# Replacing nanobody residues at a helical site on UPF0303 protein EAO77_03395

A tryptophan on a helix of UPF0303 protein EAO77_03395 offered its broad ring to a nanobody, with leucines and charged side chains filling out the site nearby. Every structure and every statement about binding below came from a computed prediction of the interface, with nothing measured.

Target sequence: MSDSTTGPGTTAGPDSTSGAHLSVAEIEDQERRLTLSRFSNGDAWKLGSLLVEMGHLREAPVAIDIRRGPQQLFHCALPGSSADNDAWIDRKRRVVERYGVSSYLVGARHRAKGTTFEESSRLDPDVYAAHGGSFPLAVEGVGVIGSVTVSGLPQAEDHAMVVEALERFAAHQDGGSGVAGPPS

Starting nanobody: QLQLVESGGGLVQAGGSMRLSCAASGTSDIYIMGWHRQAPGKQRELVARIILGLTRYDDSVKGRFTISRDNTKNTVYLQMNSLKVEDTAVYYCAAVDVSGYRLGSPPPTYWGQGTQVTVSS

Backbone model:
């Protein structure tokens, strides 16, 4: 039990949580269930604004980022977040981009083996972080097209916040929309 | 094209209750609906908002006001209980329509004309 104070900013260390982490199988189930039928620019605004509202309700000091390929479609920094959270977003997002699965799942797979991502991957820890909070945006028939990322809470909570938003969004997605956003 | 029609305002005694309604019409993709109010001499402020079933309230109305939405009618409601003189204001319905959303521009917010709520002591 140690409080990691080596992380910059207000972000709690990823492995200092009490509470049980989800198993690899549980996270894999989330990722399978949360495959979307489409993801337009308007959908990014919907998902991002939902995350903002969740953050306000919880007084969560988070930053939120949504990407489709190299394009940032949404970014918002709530009170209490800082530029350090933006750096964490980038590090978590790069794991999703590299591995095609959530940053939490990559971390969970290493925990299940008794290893750490930082030691096993040989990737620069200043560039990649296998910590919960970044989740693939996957579209049926296409695969992973981007990511949605939250940074500012303990890693299991960052992950859970993203999953809850995607569950609400996916449940609502085709009910009255389907509008694809044009390129700008 | 989006039109918002408020109803339900009026005069009520402190401690009483009132329900506001706002019906949205037009072909649109209304994602966020909510209520704002503007008291005399003050700026318009958020009262309550609903997005995909998630609700948010200003601290001054928590526990007294309830927002709900009927998606089949595109209608939002504000149930106001335990009303106080300080709740006196013009209440505006607001909706965010994302049907024409483009990257680089926020979706427009549409406003109703407002309905007066007056709480007497």
């Amino acid at each position: 039990m140690s409080d990691s104070t080596t992380g910059p900013g207000t972000t709690a260390g990823p492995d200092s949580t009490s509470g049980a982490h989800l198993s690899v199988a549980e996270i894999e189930d989330q990722e399978r269930r949360l495959t979307l039928s489409r993801f337009s620019n308007g959908d990014a605004w919907k998902l991002g604004s939902l995350l903002v509202e969740m953050g306000h309700l919880r007084e969560a000091p988070v930053a939120i980022d949504i990407r489709r390929g190299p394009q940032q479609l949404f970014h918002c920094a709530l009170p209490g977040s800082s530029a350090d959270n933006d750096a964490w977003i980038d590090r978590k997002r790069r794991v999703v981009e590299r591995y095609g699965v959530s940053s939490y799942l990559v971390g969970a797979r290493h925990r299940a083996k008794g290893t750490t991502f930082e030691e096993s991957s040989r990737l620069d820890p200043d560039v990649y972080a296998a910590h919960g909070g970044s989740f693939p945006l996957a579209v049926e028939g296409v695969g992973v097209i981007g990511s949605v990322t939250v940074s500012g809470l303990p890693q299991a909570e960052d992950h859970a916040m993203v999953v809850e938003a995607l569950e609400r969004f996916a449940a609502h997605q085709d009910g009255g929309s389907g509008v694809a956003g044009p390129p700008s | 094209q989006l039109q918002l029609v408020e109803s339900g305002g009026g005069l009520v005694q402190a401690g009483g209750s009132m329900r506001l309604s706002c019906a949205a019409s037009g072909t649109s993709d209304i994602y966020i609906m909510g209520w704002h109010r503007q008291a005399p001499g003050k700026q318009r402020e958020l009262v309550a908002r609903i997005i995909l079933g998630l609700t948010r309230y200003d601290d001054s109305v928590k526990g007294r006001f309830t927002i709900s939405r009927d998606n089949t009618k595109n209608t939002v409601y504000l149930q106001m209980n335990s009303l106080k003189v300080e709740d006196t204001a013009v209440y505006y319905c607001a909706a965010v329509d994302v049907s024409g959303y483009r990257l680089g521009s926020p979706p427009p917010t549409y406003w109703g004309q407002g309905t007066q709520v007056t709480v007497s002591s």

Target residues are always identified as such here, and all others belong to the binder. In the first binding loop, CDR1, D29 formed a salt bridge with target K46, while Y31 lay against target W45 and K46 and hydrogen-bonded to that lysine's backbone.

In CDR2, R49 and R56 both paired with target E53. I51, L52 and L54 covered a patch around target L50 and R168, and the backbone of L52 hydrogen-bonded to that arginine. In CDR3, V98, Y101 and P107 gathered around target W45.

Each round applied replacements to the working design, the best one so far, and was judged against it.

## Round 1: I32W/L52D

The predicted effect of I32W/L52D on binding was strongly detrimental. I32 had grazed target W45, and L52 had rested against target R168 and H172. The variant could not be placed reliably, so crowding by the tryptophan and the cost of burying an aspartate were only possible explanations.

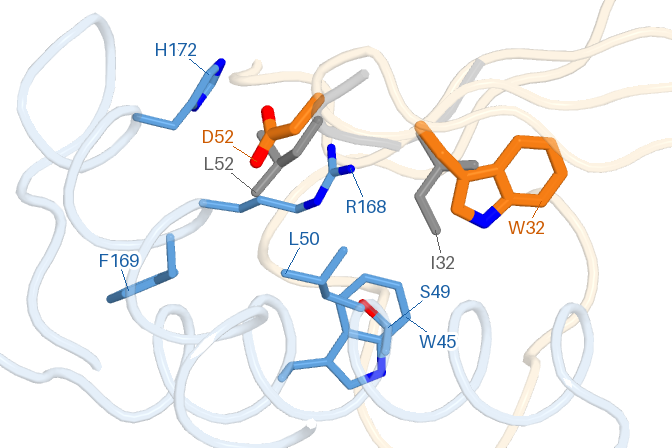
I32W/L52D is overlaid on the earlier pose near target W45, L50, R168 and H172, with old side chains gray, new ones orange and target residues blue. These views use one predicted model apiece and draw its polar contacts as dashes; the text goes by what most predictions agree on, which may be fewer bonds.

## Round 2: P107L

When P107L was introduced, the modelled complex was about as tight as before, and proline stayed. Both side chains lay against target W45, suggesting that the ring could accept either nonpolar partner from CDR3.

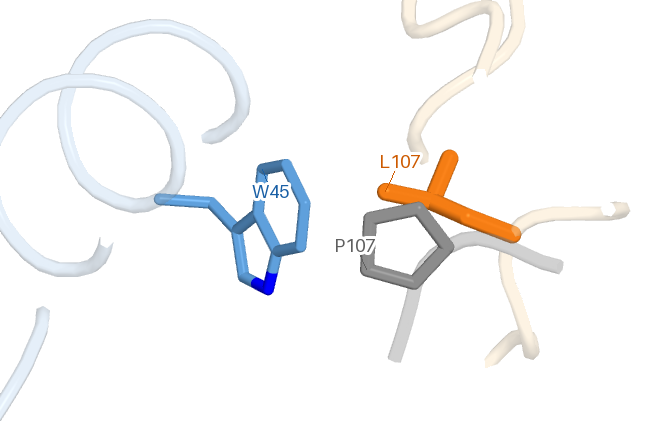
P107L is shown beside target W45.

## Round 3: D29G/P107V

In the model, D29G/P107V appeared to leave the nanobody no better or worse at binding, and it was not kept. The salt bridge to target K46 disappeared, and V107 made no lasting contact with target W45. As the pose moved, Y31 and L52 lost their hydrogen bonds, but the backbone of G104 gained one to target H56. The new arrangement may have offset the losses.

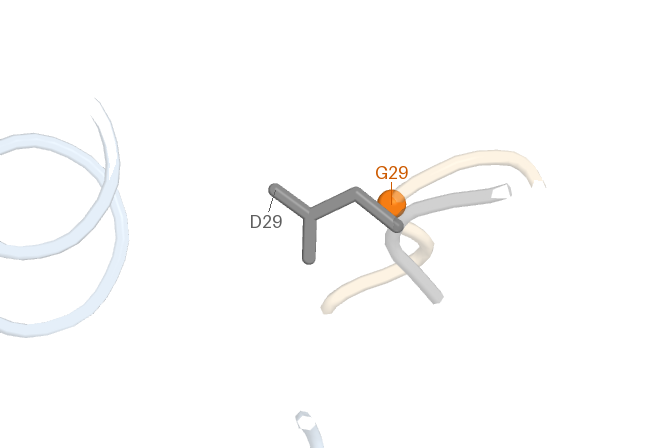
D29G is shown with the old binder overlaid on the new pose and no target residue near enough to draw.

## Round 4: Y31H/G53R

Y31H/G53R was computed to be very harmful to binding, and it yielded no dependable pose. Histidine may have been a poor substitute for tyrosine against target W45 and K46. G53 had sat at the edge of target R168, so an arginine there could also have brought like charges together.

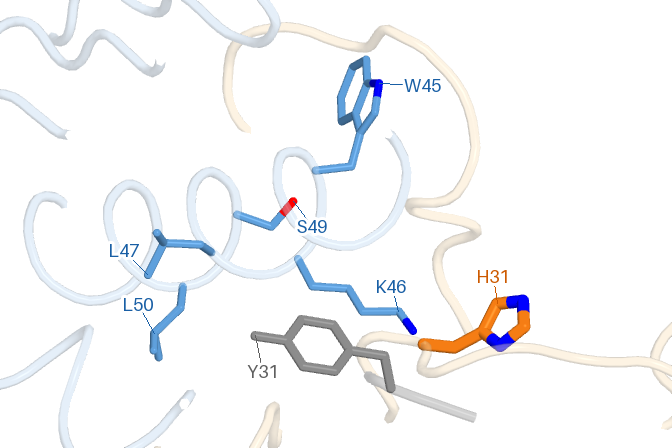
Y31H is shown with target W45, K46, L47, S49 and L50.

## Round 5: R49Y/G53Q

With R49Y/G53Q, the predicted complex was much weaker. Tyrosine lacked the charge for the salt bridge that R49 had made with target E53, and glutamine added bulk near target R168. Either could have mattered, but the pose was too uncertain to reveal new contacts.

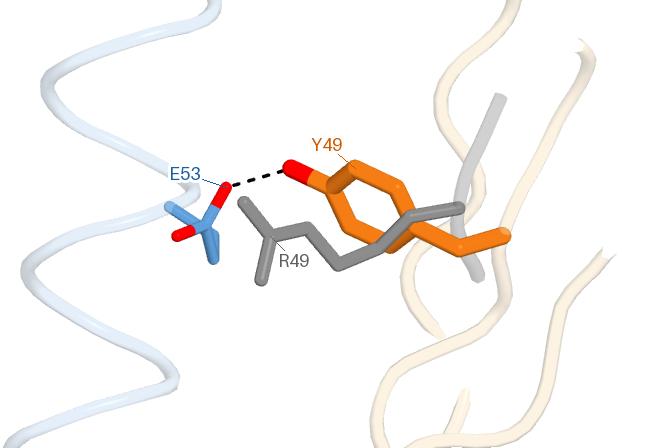
R49Y is shown with target E53.

## Round 6: R49K/R56Y

R49K/R56Y seemed to leave modelled binding about the same, so the starting nanobody remained the working design. K49 preserved the salt bridge with target E53. Y56 gave up the arginine's contacts with target E53 and H56 and touched only target L57, losses that did not explain the unchanged result.

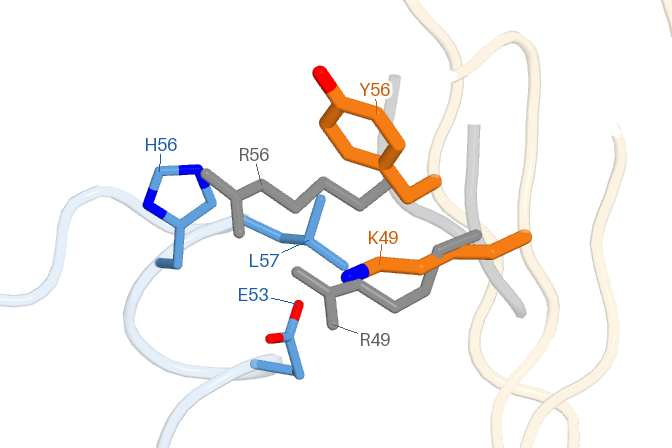
R49K/R56Y is shown with target E53, H56 and L57.

## Round 7: R49K/S105G

The predicted effect of R49K/S105G was favorable, and the pair entered the working design. K49 kept the salt bridge and also settled against target E53. In CDR3, G105 brushed target W45, whereas serine had made no stable contact. The pose shifted, and Y101 came off that ring. A better-fitting lysine or a more flexible loop could have helped, but neither replacement was tested alone.

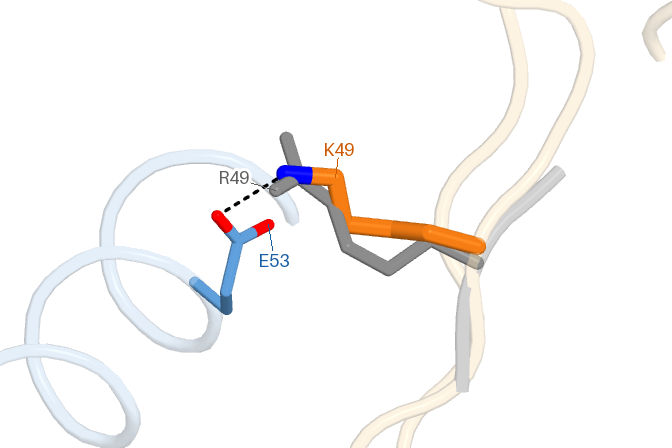
R49K is shown beside target E53.

## Round 8: L52H/R102H

Introducing L52H/R102H made the computed complex far weaker. L52 had fitted against target L50, R168 and H172, while R102 had only skimmed target N41 and G42. No reliable pose emerged. As in round 1, a polar residue at position 52 may have been unsuitable, although a second replacement clouded both comparisons.

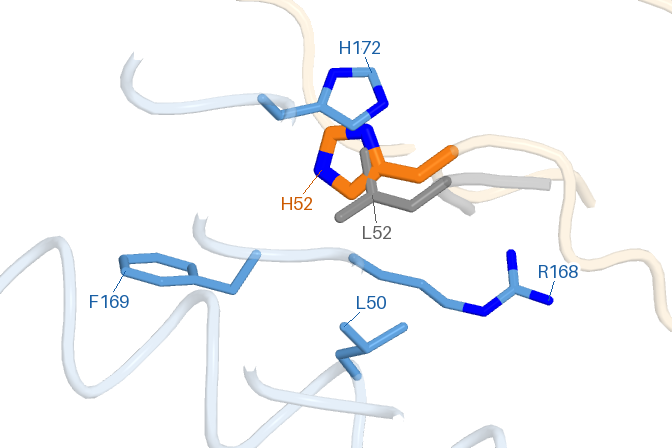
L52H is shown among target L50, R168, F169 and H172.

## Round 9: I32F/P107V

In the model, I32F/P107V left the nanobody much worse at binding. Neither new side chain maintained its predecessor's contact with target W45. The binder shifted, bringing L52 against target K46 but breaking the hydrogen bonds of Y31 and L52. P107V had been part of a neutral pair earlier, which cast suspicion on the bulky phenylalanine, though the backgrounds differed.

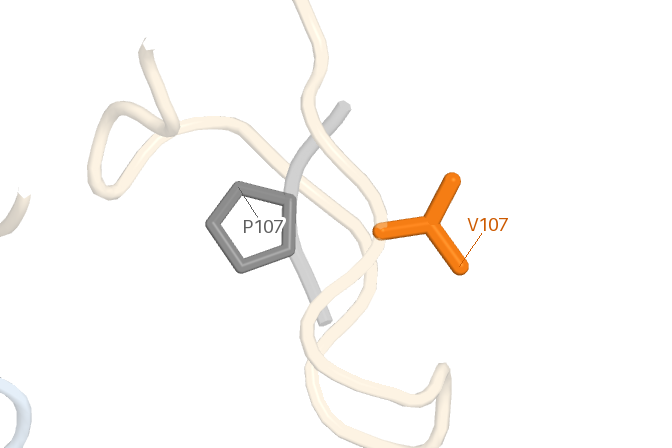
P107V is shown with the old binder superposed on the new pose and no target residue within drawing range.

## Round 10: G104H/P106L

G104H/P106L had a detrimental effect on predicted binding. H104 lost the glycine's faint contact with target N41, and L106 only grazed target W45, where proline had packed. Glycine permits unusual backbone angles and proline restricts them, so the pair may have altered the shape of CDR3.

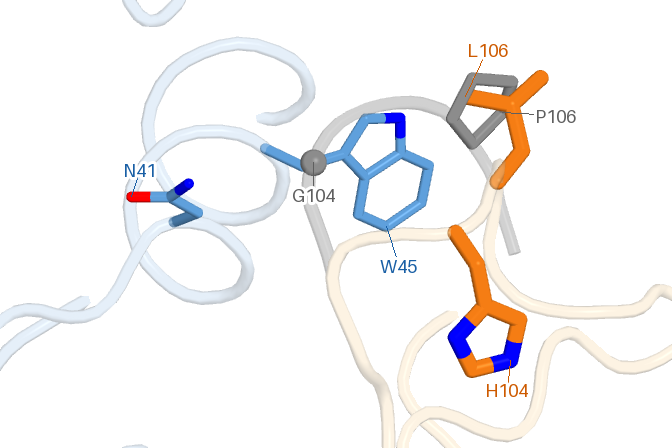
G104H/P106L is shown with target N41 and W45.

## Round 11: I51V/R56Q

When I51V/R56Q was introduced, the modelled complex was weaker. The shorter valine scarcely reached target L50 and E53, and glutamine traded the salt bridge with target E53 for contact with target L57. K49 also lost its packing and L52 its hydrogen bond. Reduced nonpolar contact and the missing charge were both plausible causes.

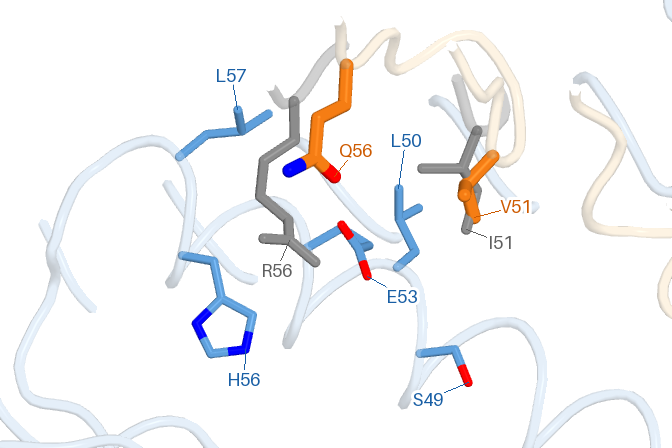
I51V/R56Q is shown with target S49, L50, E53, H56 and L57.

## Round 12: G104S

G104S appeared to make the nanobody a poorer binder in the model. The light touch on target N41 vanished, and over in CDR2, L52 came away from target L50. Since both serine and histidine accompanied a decline, position 104 probably needed glycine's small size or backbone freedom.

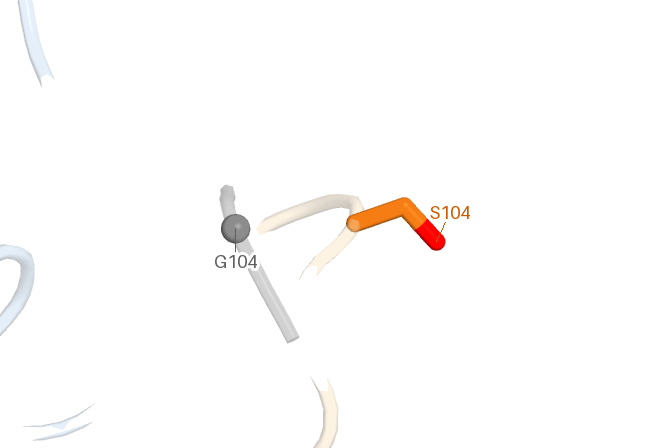
G104S is shown with the old binder placed on the new pose and no target residue close enough to appear.

## Round 13: G53D/L103G

The computed effect of G53D/L103G on binding was favorable, and both joined R49K/S105G in the working design. Where glycine had hardly met target R168, D53 lay against it and formed a salt bridge, although L52 lost its hydrogen bond to that arginine. G103 still brushed target N41 but no longer target G42, and Y101 returned to target W45. The charge pair offered a likely explanation, but the CDR3 replacement could have contributed too.

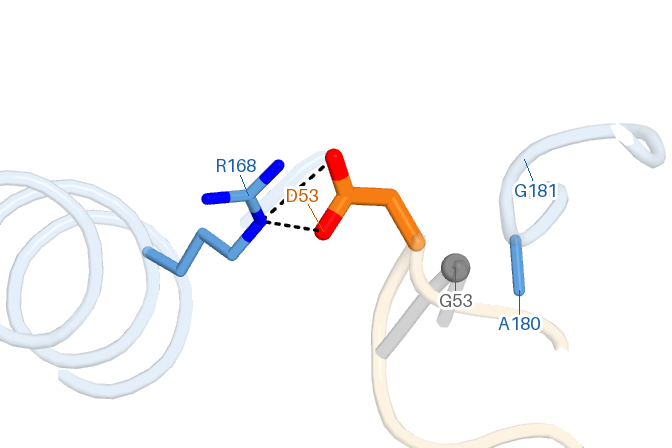
G53D is shown with target R168, A180 and G181.

## Round 14: I51L

With I51L, the predicted complex was tighter, and the replacement was carried forward. Leucine stayed on target S49 and L50 but released target E53, against which L54 and R56 now packed. Leucine matches isoleucine in size but branches farther from the backbone, so its shape may have let its neighbors fit better.

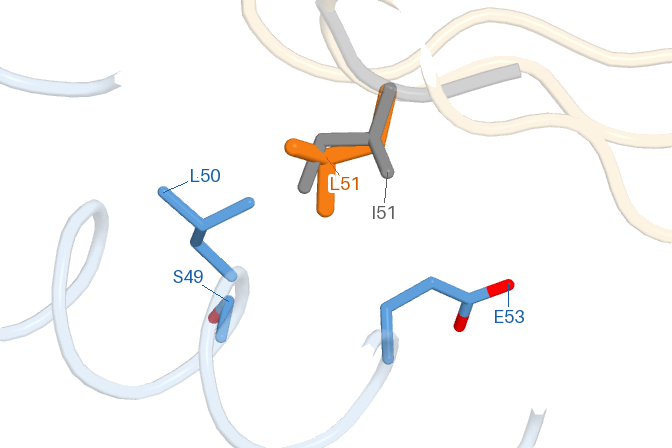
I51L is shown with target S49, L50 and E53.

## Round 15: L52I/P107G

In the model, L52I/P107G left the nanobody worse at binding. I52 retained target R168 and H172 but lost target L50. The pose moved, G107 made only glancing contact with target W45, and I32 stopped packing there. Thinner coverage of either nonpolar patch could have accounted for the decline.

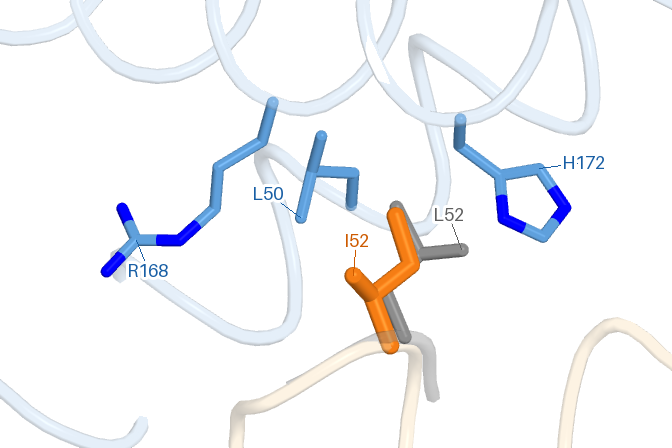
L52I is shown with target L50, R168 and H172.

## Round 16: I32L/R56Y

The predicted effect of I32L/R56Y was severely detrimental. L32 lost hold of target W45, and Y56 kept target L57 while surrendering target H56 and the salt bridge with target E53. Elsewhere, L51 gained target E53 and Y101 left target N41. R56Y had been tolerated alongside R49K in round 6, hinting that position 32 mattered here, though that earlier pairing might have masked a cost.

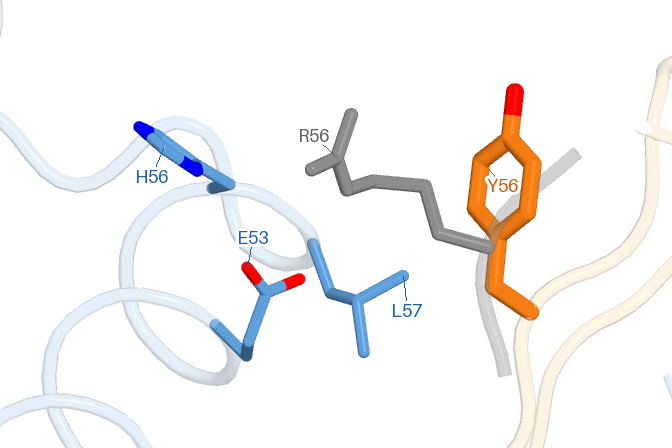
R56Y is shown with target E53, H56 and L57.

## Round 17: L54Y/V98N

Once L54Y/V98N was introduced, the computed complex was much weaker. Y54 gained hydrogen bonds to target E164 and R168, but neighboring D53 and R56 lost packing. N98 kept target K46 and lost the valine's contacts with target G42 and W45. The added hydrogen bonds apparently could not repay the disturbed fit.

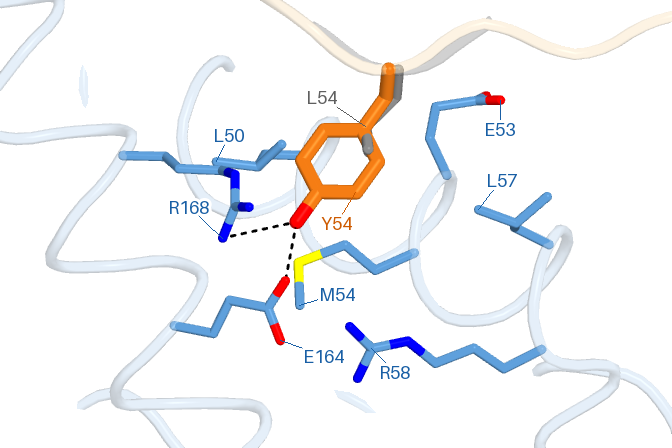
L54Y is shown with target L50, E53, M54, L57, E164 and R168.

## Round 18: Y31E/L51F

Y31E/L51F appeared to leave modelled binding far worse. E31 made a salt bridge with target K46 and a hydrogen bond to target H172, but gave up target W45 and the bond to the lysine's backbone. F51 reached target K46, while L54 and R56 stopped packing against target E53. Loss of the tyrosine ring, crowding by phenylalanine, or both may have been responsible.

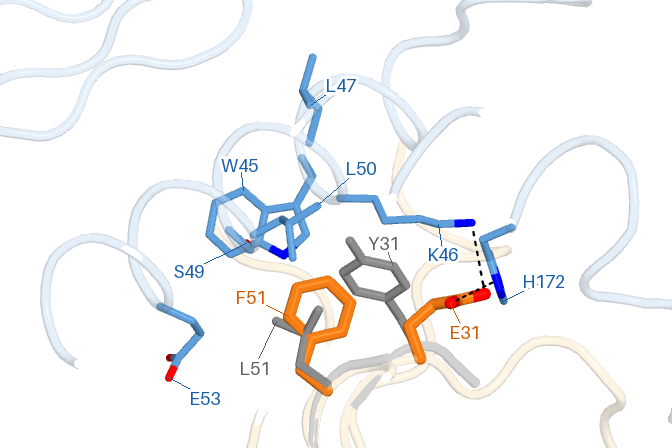
Y31E/L51F is shown with target W45, K46, S49, L50, E53 and H172.

## The final design: R49K/I51L/G53D/L103G/S105G

The best design overall was the working design from round 14, which included the replacements from rounds 7 and 13. It was predicted to bind far better than the start, and its interface was modelled with confidence.

Final nanobody: QLQLVESGGGLVQAGGSMRLSCAASGTSDIYIMGWHRQAPGKQRELVAKILLDLTRYDDSVKGRFTISRDNTKNTVYLQMNSLKVEDTAVYYCAAVDVSGYRGGGPPPTYWGQGTQVTVSS

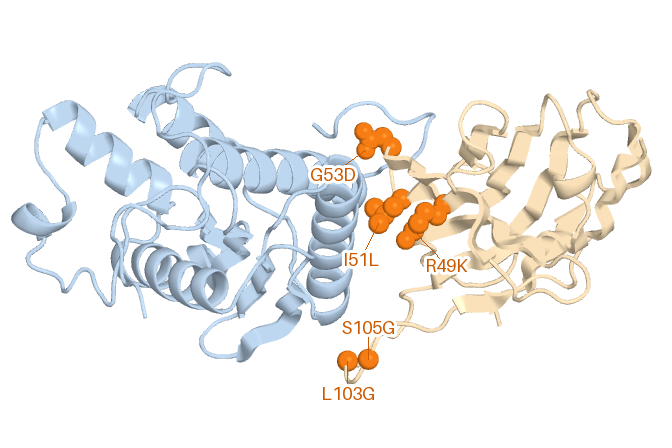
The whole final complex is shown with the target pale blue, the binder pale orange and side chains that differ from the start as orange spheres.

## What this target wanted from a binder

The predictions favored nonpolar and aromatic cover for target W45, supplied by Y31, I32, V96, V98, Y101 and P107. Around target L50, they favored leucines at binder positions 51, 52 and 54. Shape counted as well as size, with I51L providing the only gain traced to a single replacement.

Around these patches, the preferred design matched charge to charge: D29 with target K46, K49 and R56 with target E53, and D53 with target R168. The D29 bridge seemed dispensable in one shifted pose. CDR3 ended with glycines at positions 103 to 105, although only position 104 was tested alone.

The predictions argued against replacing G104 and, less directly because the replacements came in pairs, against changing Y31, I32 or L52, putting aromatic rings at positions 51 or 54, or making position 98 polar. New polar contacts were a poor trade when they came at the expense of packing on target W45.